# Fitting a nanobody to the strands and loops of GroES

How do you grip a protein surface where greasy side chains and charged ones sit side by side? That is the problem at this site on the co-chaperonin GroES from Bacteroides fragilis. Its strands and loops display leucine, valine and proline among glutamate, aspartate and lysine. Covering the first group is generally favorable, while covering the second has a cost, because each charge loses water that the binder must somehow replace.

Here is the target: MNIKPLADRVLILPAPAEEKTIGGIIIPDTAKEKPLKGEVVAVGHGTKDEEMVLKAGDTVLYGKYAGTELEVEGTKYLIMRQSDVLAVLG

And here is our starting nanobody: EVQLVESGGGLVQPGGSLTLSCAASGSISNAVLMAWYRQAPGKKRELVAGIYIFGDTRYADSVKGRFTISRDNAKNSVYLQMNSLRAEDTAVYYCAVRRFFRGRYHHWGQGTLVTVSS

A model of the two together, with the target as the first chain:
């Protein structure tokens, strides 16, 4: 299956999250919601009002509730607008 | 485990062209990234070109406009077309596949030597 983000959307492969468990229950670190890390694996062509600055290969930070989850051949991705990405790392 | 075999390296004059091939022993359809890296003597291995699972590409600045990466999932293969070769492109070129977020589970080929010399 081949996927191309439309408009100003990007497809992100999330970094693995660290999870801690107590008694078999997953408990995320929650003192404040940390941004999550991911890798951009595909980008759309943009719109007249939103030129794409993200590109495949960028490592990004995004908010925990950003985007929509998508699974392809057993791998989970997120799709979101470029404006939902918080930062590009390094 | 996927095994990768590079081919197509050799001696070429400056300004010349080569096509490198990398054959995988199994399916690459779910590999997040297929890539070519190179290592010149005395230098660190560096990314040359990558192609992501849905076709997006990335190139080192030094090769943009001269090199083109492609992948053929039906043939379990990835290719690097190298044009306008320069002496600084001399290196051992390695094919790599990565199935996960970077920093995990790279699989590497044995490498193929490209020498650009008059």
């Amino acid at each position: 299956m081949n996927i191309k983000p439309l408009a100003d959307r990007v497809l992100i492969l999330p970094a693995p999250a660290e999870e801690k468990t107590i008694g078999g229950i997953i408990i995320p670190d929650t003192a404040k919601e940390k941004p999550l890390k991911g890798e951009v694996v595909a980008v759309g062509h943009g719109t007249k009002d939103e030129e794409m600055v993200l590109k495949a290969g960028d490592t990004v930070l995004y908010g925990k509730y950003a985007g929509t989850e998508l699974e392809v051949e057993g791998t989970k991705y997120l799709i979101m607008r470029q404006s939902d990405v918080l930062a590009v790392l390094g | 485990e996927v095994q990768l075999v590079e081919s197509g390296g050799g001696l070429v004059q400056p300004g010349g062209s080569l096509t490198l091939s990398c054959a995988a022993s199994g399916s690459i359809s779910n590999a997040v990234l297929m890539a070519w890296y190179r290592q010149a003597p005395g230098k660190k291995r560096e990314l040359v070109a990558g192609i992501y699972i849905f076709g997006d590409t990335r190139y080192a600045d030094s090769v943009k406009g001269r090199f083109t990466i492609s992948r053929d999932n039906a043939k379990n293969s990835v290719y690097l077309q190298m044009n306008s070769l320069r002496a600084e492109d001399t290196a051992v070129y390695y094919c790599a596949v990565r199935r996960f977020f970077r920093g995990r589970y790279h699989h590497w080929g044995q490498g193929t030597l490209v020498t650009v010399s008059s």

Every structure and effect we discuss comes from a computer's assessment of the interface, and none is measured. Numbering runs sequentially along each chain, without an antibody scheme.

At the start, all three binding loops take part. In CDR1, Val32 rests on target Leu13. In CDR2, Tyr52, Phe54, Asp56 and Arg58 spread across the target's strands and N-terminus. In CDR3, Arg98 pairs with target Glu39, and Phe101 lies beside target Pro14 and Pro16. A script chooses the substitutions, and each variant is built from the best design so far and compared with it.

## The three loops and their footprint

We begin with I53A+R102S, and predicted affinity is about the same. Binder position 53 only grazes target Tyr77, whether it is isoleucine or alanine. Arg102 brushes target Glu39, Gly57 and Thr59, while serine makes no lasting contact. Such light touches seem to count for little, and we keep the starting design.

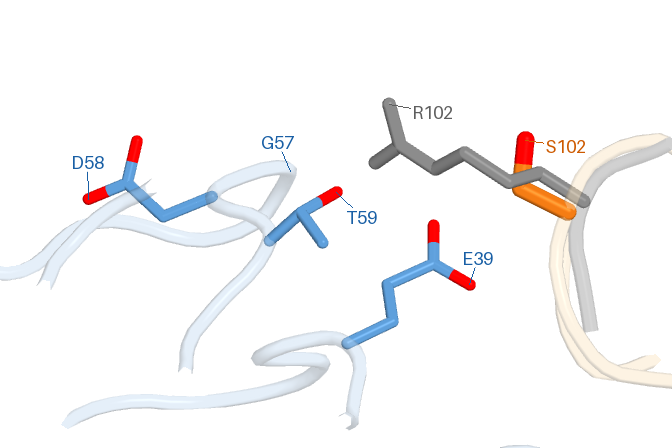
R102S near target Glu39, Gly57, Asp58 and Thr59, with the old side chain in gray, the new one in orange and the target's residues in blue. In every panel, a dashed line is a polar contact in that particular model; some don't hold up in repeat predictions, and the text doesn't count them.

Next comes V32I+F101Y, which is predicted to bind more tightly. Isoleucine, one carbon larger than valine, keeps target Leu13 and also reaches Tyr77. Tyr101 covers much the same ground as phenylalanine, target Pro14, Ala15, Pro16, Gly38 and Glu39, trading Lys37 for Leu13. Fuller nonpolar packing is a plausible reason, although we cannot divide the credit. Both substitutions carry forward.

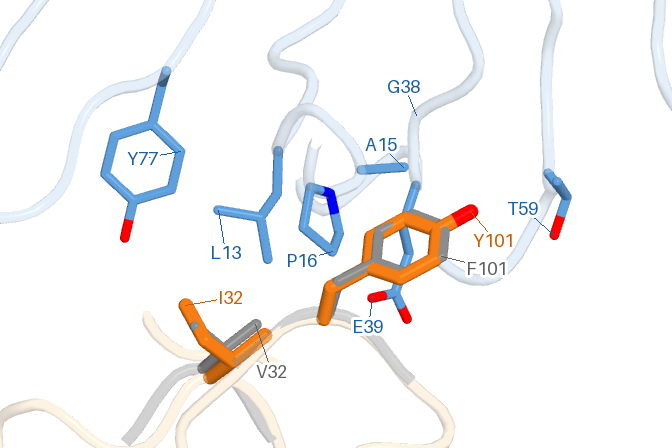
V32I+F101Y among target Leu13, Ala15, Pro16, Glu39 and Tyr77.

With F54Y+R58Y, computed binding goes down sharply. Phe54 normally nestles among target Asn2, Ile3, Leu11, Val72 and Tyr77, and Arg58 leans on target Gly57. The variant has no reliable placement, so we cannot read its contacts. A hydroxyl may be unwelcome in that mostly nonpolar patch, or the arginine may be missed.

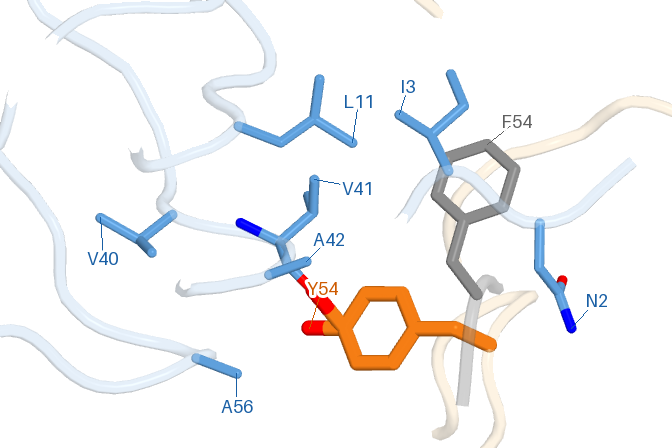
F54Y beside target Asn2, Ile3, Leu11 and Val41.

F54H+Y101T also ranks far worse, and its position on the target is uncertain. Histidine offers a smaller, more polar ring to the patch around target Ile3 and Leu11, while threonine is too short to cover what Tyr101 covers. Either loss could explain the result, and both original rings stay.

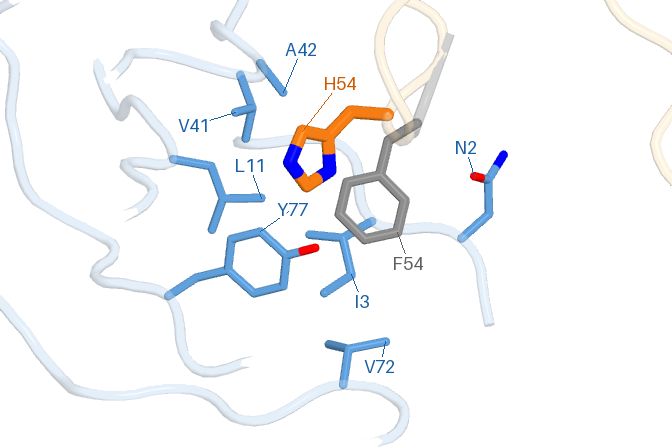
F54H, laid onto the earlier design's pose, with target Ile3, Leu11, Val72 and Tyr77.

## Around the target's Glu39, Val41 and Ala56

Now consider M34K+Y52F. Predicted affinity is higher, and this becomes the best design so far. Binder position 34, in CDR1, has no persistent target contact before or after. Phe52 keeps the tyrosine's packing against target Val41, Ala56 and Gly57, but gives up its contact with Glu39, hydrogen bond included. Perhaps that bond does not repay the cost of stripping water from the two groups, though Lys34 could also act indirectly. The binder's framework Lys64 now sits near target Lys55, a meeting of like charges that hardly explains a gain.

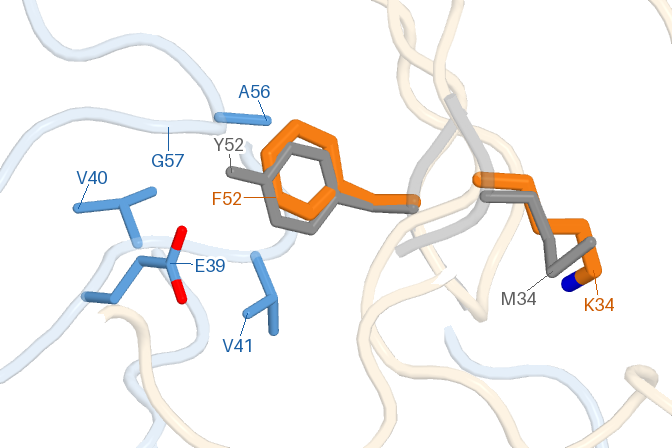
M34K+Y52F, shown with target Glu39, Val41, Ala56 and Gly57.

D56P+F100T is predicted to be deleterious. Asp56 makes a salt bridge to target Lys4 and a hydrogen bond to the backbone of Val43. Proline makes neither, although it still rests against target Ala42 and Ala56. Binder position 100 only skims target Leu13 either way, so the lost polar contacts are the likelier cause.

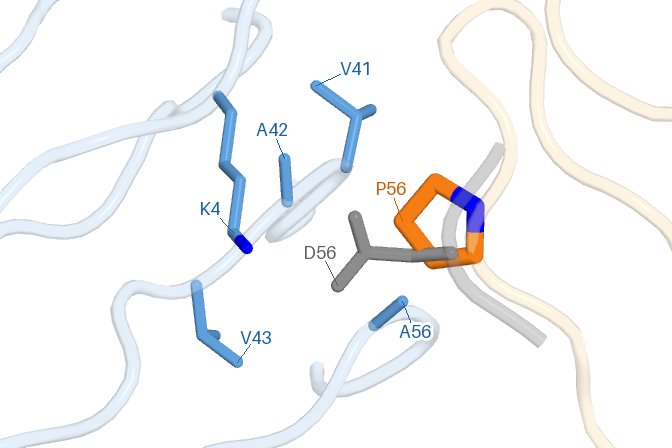
D56P next to target Lys4, Ala42, Val43 and Ala56.

For I32V+R58E, predicted affinity is much lower. Valine retains target Leu13 but lets go of Tyr77. In the best design so far, Arg58 hydrogen-bonds to the backbone of target Ala56 and pairs with target Asp58; glutamate merely brushes Ala56 and Gly57. Putting an acid where a base faces an aspartate is probably costly, on top of the lost packing. As in the previous variant, binder Lys64 parts from target Lys55 without rescuing anything.

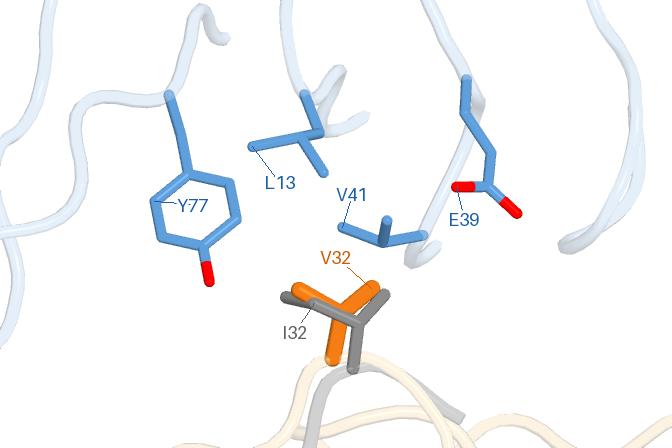
I32V against target Leu13, Glu39, Val41 and Tyr77.

F52Y+R104E ranks worse. Tyr52 recovers its hydrogen bond to target Glu39. Meanwhile, in CDR3, Glu104 loses the contact that arginine has with target Pro16, and Tyr101 slips off target Leu13 and Pro14. The two lysines separate again. This fits a preference for phenylalanine at binder position 52, but the loosened CDR3 could equally be responsible. Neither substitution is kept.

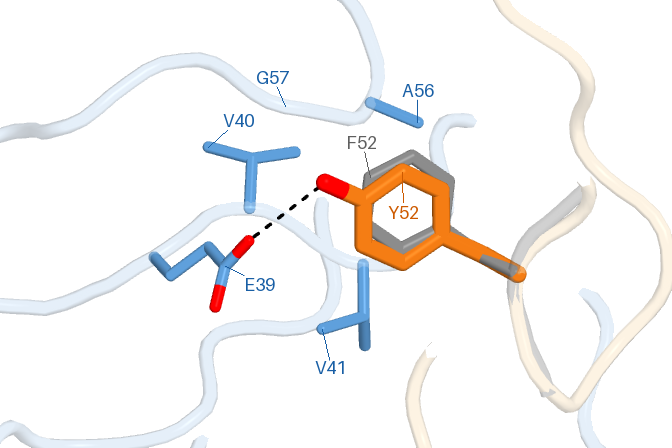
F52Y alongside target Glu39, Val41, Ala56 and Gly57.

## Along CDR3

With F100G+Y105P, computed binding goes up, and we carry both forward. Neither position does much directly: Phe100 grazes target Leu13, Gly100 grazes Leu13 and Glu39, and position 105 has no regular partner in either form. What appears is a backbone hydrogen bond from nearby binder Arg102 to target Glu39. Glycine permits unusual backbone angles and proline restricts them, so we may infer that one or both help the loop settle into a better-fitting shape.

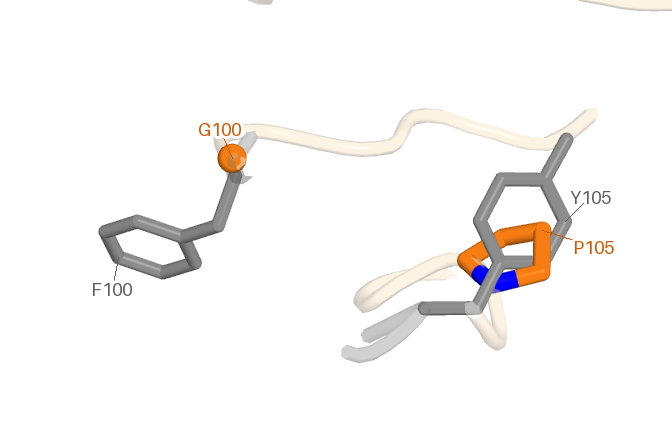
F100G+Y105P in the binder, with no target residue near enough to be drawn.

Y101K+R102L is predicted to bind more weakly. Of the tyrosine's broad footprint, lysine keeps only target Pro16. Arg102 by now has a salt bridge and its backbone bond to target Glu39, plus hydrogen bonds to Thr59 and the backbone of Gly57; leucine simply leans on Glu39. Both positions lose contacts, so this variant cannot tell us which loss matters.

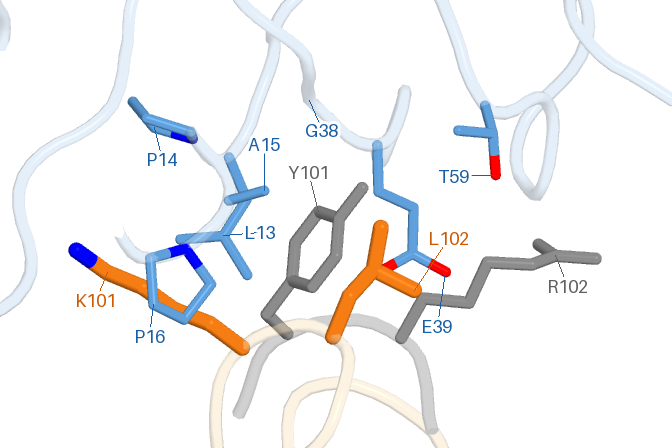
Y101K+R102L facing target Pro14, Ala15, Pro16, Glu39 and Thr59.

## CDR2 and the surface around target Gly57

F52E+I53Q sends computed binding far down, leaving no dependable picture of the complex. Ile53 has only a glancing contact with target Asn2 and Tyr77, and alanine appears tolerated there in our first variant. Suspicion therefore falls on Glu52, which offers a charge to the nonpolar surface of target Val41 and Ala56, close to acidic Glu39.

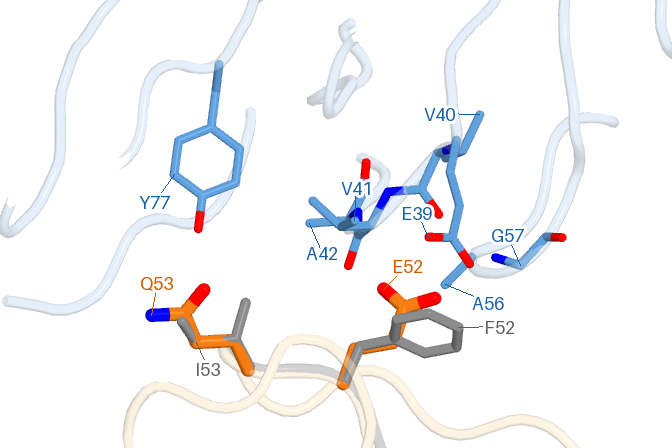
F52E+I53Q, superimposed on the earlier design's pose, with target Glu39, Val41, Ala56 and Tyr77.

F52I+R58Y ranks far worse too, and again we cannot trust the placement. Isoleucine is hydrophobic, but its branched shape may not cover target Val41, Ala56 and Gly57 as a flat ring does. Tyrosine, for its part, cannot reproduce the arginine's salt bridge with target Asp58.

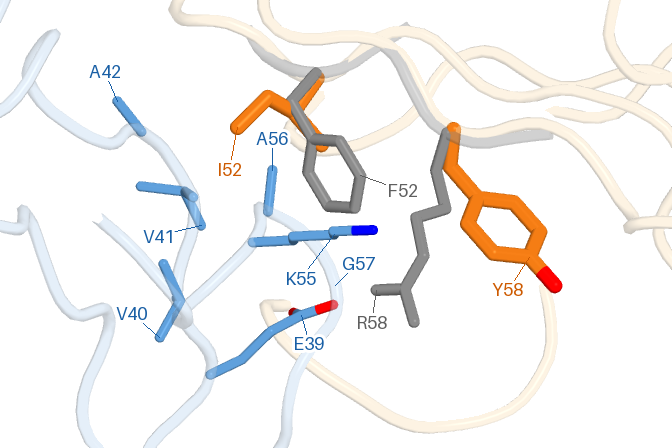
F52I+R58Y, laid onto the earlier design's pose, near target Val41, Lys55, Ala56 and Gly57.

R58Y+R102W is predicted to be strongly deleterious. Two arginines that pair with target acids, Asp58 and Glu39 respectively, become bulky neutral rings, and no convincing binding mode emerges. Every variant carrying R58Y has fared badly, which points toward binder Arg58, although it never changes alone.

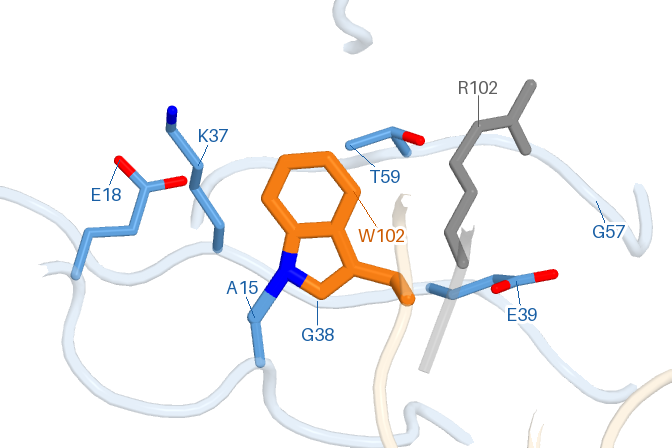
R102W amid target Lys37, Gly38, Glu39, Gly57 and Thr59.

## Side chains and backbone near target Leu13 and Glu39

Take N30S+R102G next. It is predicted to be roughly neutral, and the best design so far stands. Binder position 30 has no stable target contact as either residue. Gly102 loses the salt bridge to target Glu39 and the bonds to Gly57 and Thr59, yet preserves the backbone hydrogen bond to Glu39. Unless Ser30 compensates, that well-connected arginine side chain contributes little. Exposed polar contacts often just replace equally good ones with water.

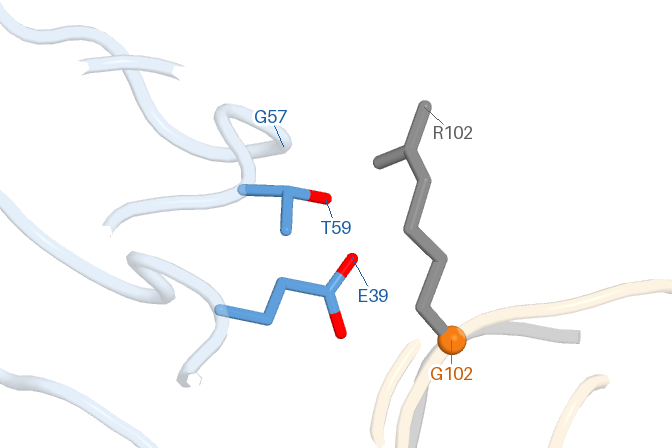
R102G with target Glu39, Gly57 and Thr59.

For I32L+G100N, predicted affinity is lower. Leucine keeps target Leu13 but exchanges Tyr77 for Val41, while binder Phe52 loses its own contact with Val41. So moving a single branch may disturb a neighbor's packing. Asn100 also gives up the glycine's faint contacts and might alter the shape of CDR3.

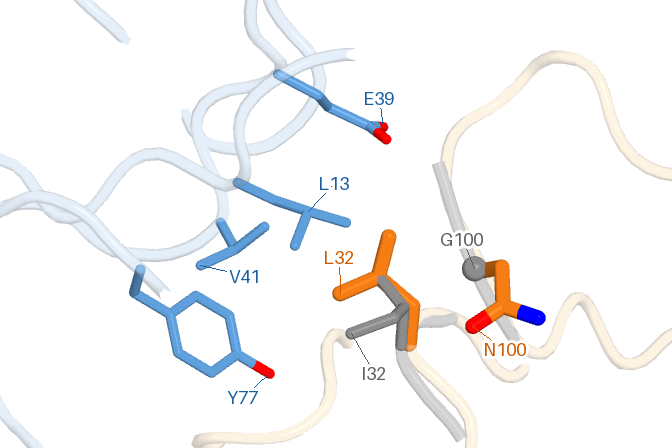
I32L+G100N, shown with target Leu13, Glu39, Val41 and Tyr77.

## The patches at target Val41 and Pro16

F52L+I53A is predicted to bind far more weakly, with no trustworthy pose to inspect. Since I53A also appears in a neutral variant, leucine is the likelier culprit. Together with the isoleucine and glutamate results, this suggests that the surface at target Val41, Ala56 and Gly57 calls for an aromatic ring.

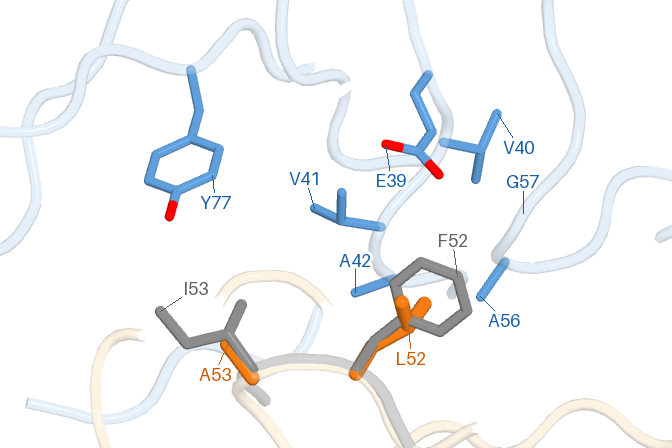
F52L+I53A, overlaid on the earlier design's pose, beside target Val41, Ala56, Gly57 and Tyr77.

With D56N+Y101M, computed binding drops steeply, and the new contacts cannot be assigned. Asparagine removes the charge from a residue that hydrogen-bonds to the backbone of target Val43. Methionine puts a flexible chain in place of the ring lying along target Pro14 to Pro16. Either change, or both, could be responsible.

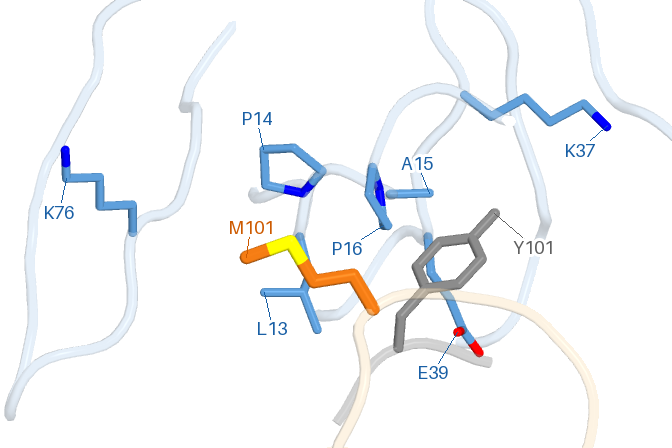
Y101M near target Leu13, Pro14, Ala15, Pro16 and Glu39.

Y101N+R102L ranks worse. Asn101 hydrogen-bonds to the backbone of target Leu13 and Pro14, but its packing shrinks to Leu13 and Ala15. Leu102 touches target Lys37 and Glu39 without any of the arginine's polar bonds, and binder Ile32 loses target Tyr77. Given that glycine seems tolerated at 102, the missing ring or the missing backbone bond to Glu39 probably outweighs the new hydrogen bonds.

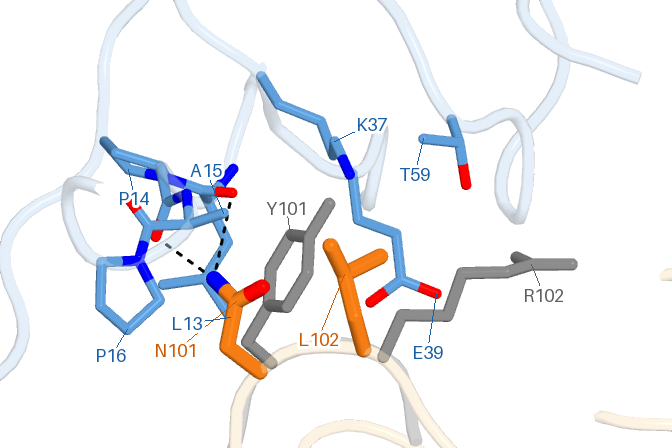
Y101N+R102L with target Leu13, Pro14, Ala15, Lys37 and Glu39.

## The interface as a whole

The best design overall carries V32I+M34K+Y52F+F100G+F101Y+Y105P. It ranks far better than the start, and its interface is predicted with confidence.

Here is its sequence: EVQLVESGGGLVQPGGSLTLSCAASGSISNAILKAWYRQAPGKKRELVAGIFIFGDTRYADSVKGRFTISRDNAKNSVYLQMNSLRAEDTAVYYCAVRRGYRGRPHHWGQGTLVTVSS

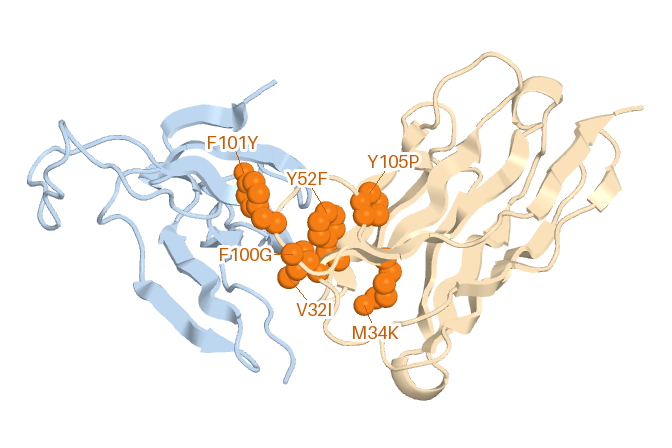
The whole final complex, with the target in pale blue, the binder in pale orange and the side chains that differ from the start as orange spheres.

So what does this target want? Because substitutions come in pairs, our reading of each position is an inference. The predictions favor three aromatic anchors on the binder: Phe52 over target Val41, Ala56 and Gly57; Phe54 among target Ile3, Leu11, Val72 and Tyr77; and Tyr101 along target Pro14 to Pro16. They also favor isoleucine at binder position 32, spanning target Leu13 and Tyr77.

Around that packing, they favor an aspartate at binder position 56 to meet the backbone of target Val43, and an arginine at 58 to meet target Asp58. Binder Arg98 pairs with target Glu39 at both start and finish, but is never varied. In CDR3, Gly100 with Pro105 is preferred, apparently for the loop's shape, and at 102 the backbone bond seems to matter more than the arginine side chain.

What the predictions disfavor is replacing the anchor rings with aliphatic or charged side chains, making binder position 54 more polar, and removing or reversing the charges at 56 and 58. On this surface, they favor keeping a well-seated ring over gaining an extra hydrogen bond.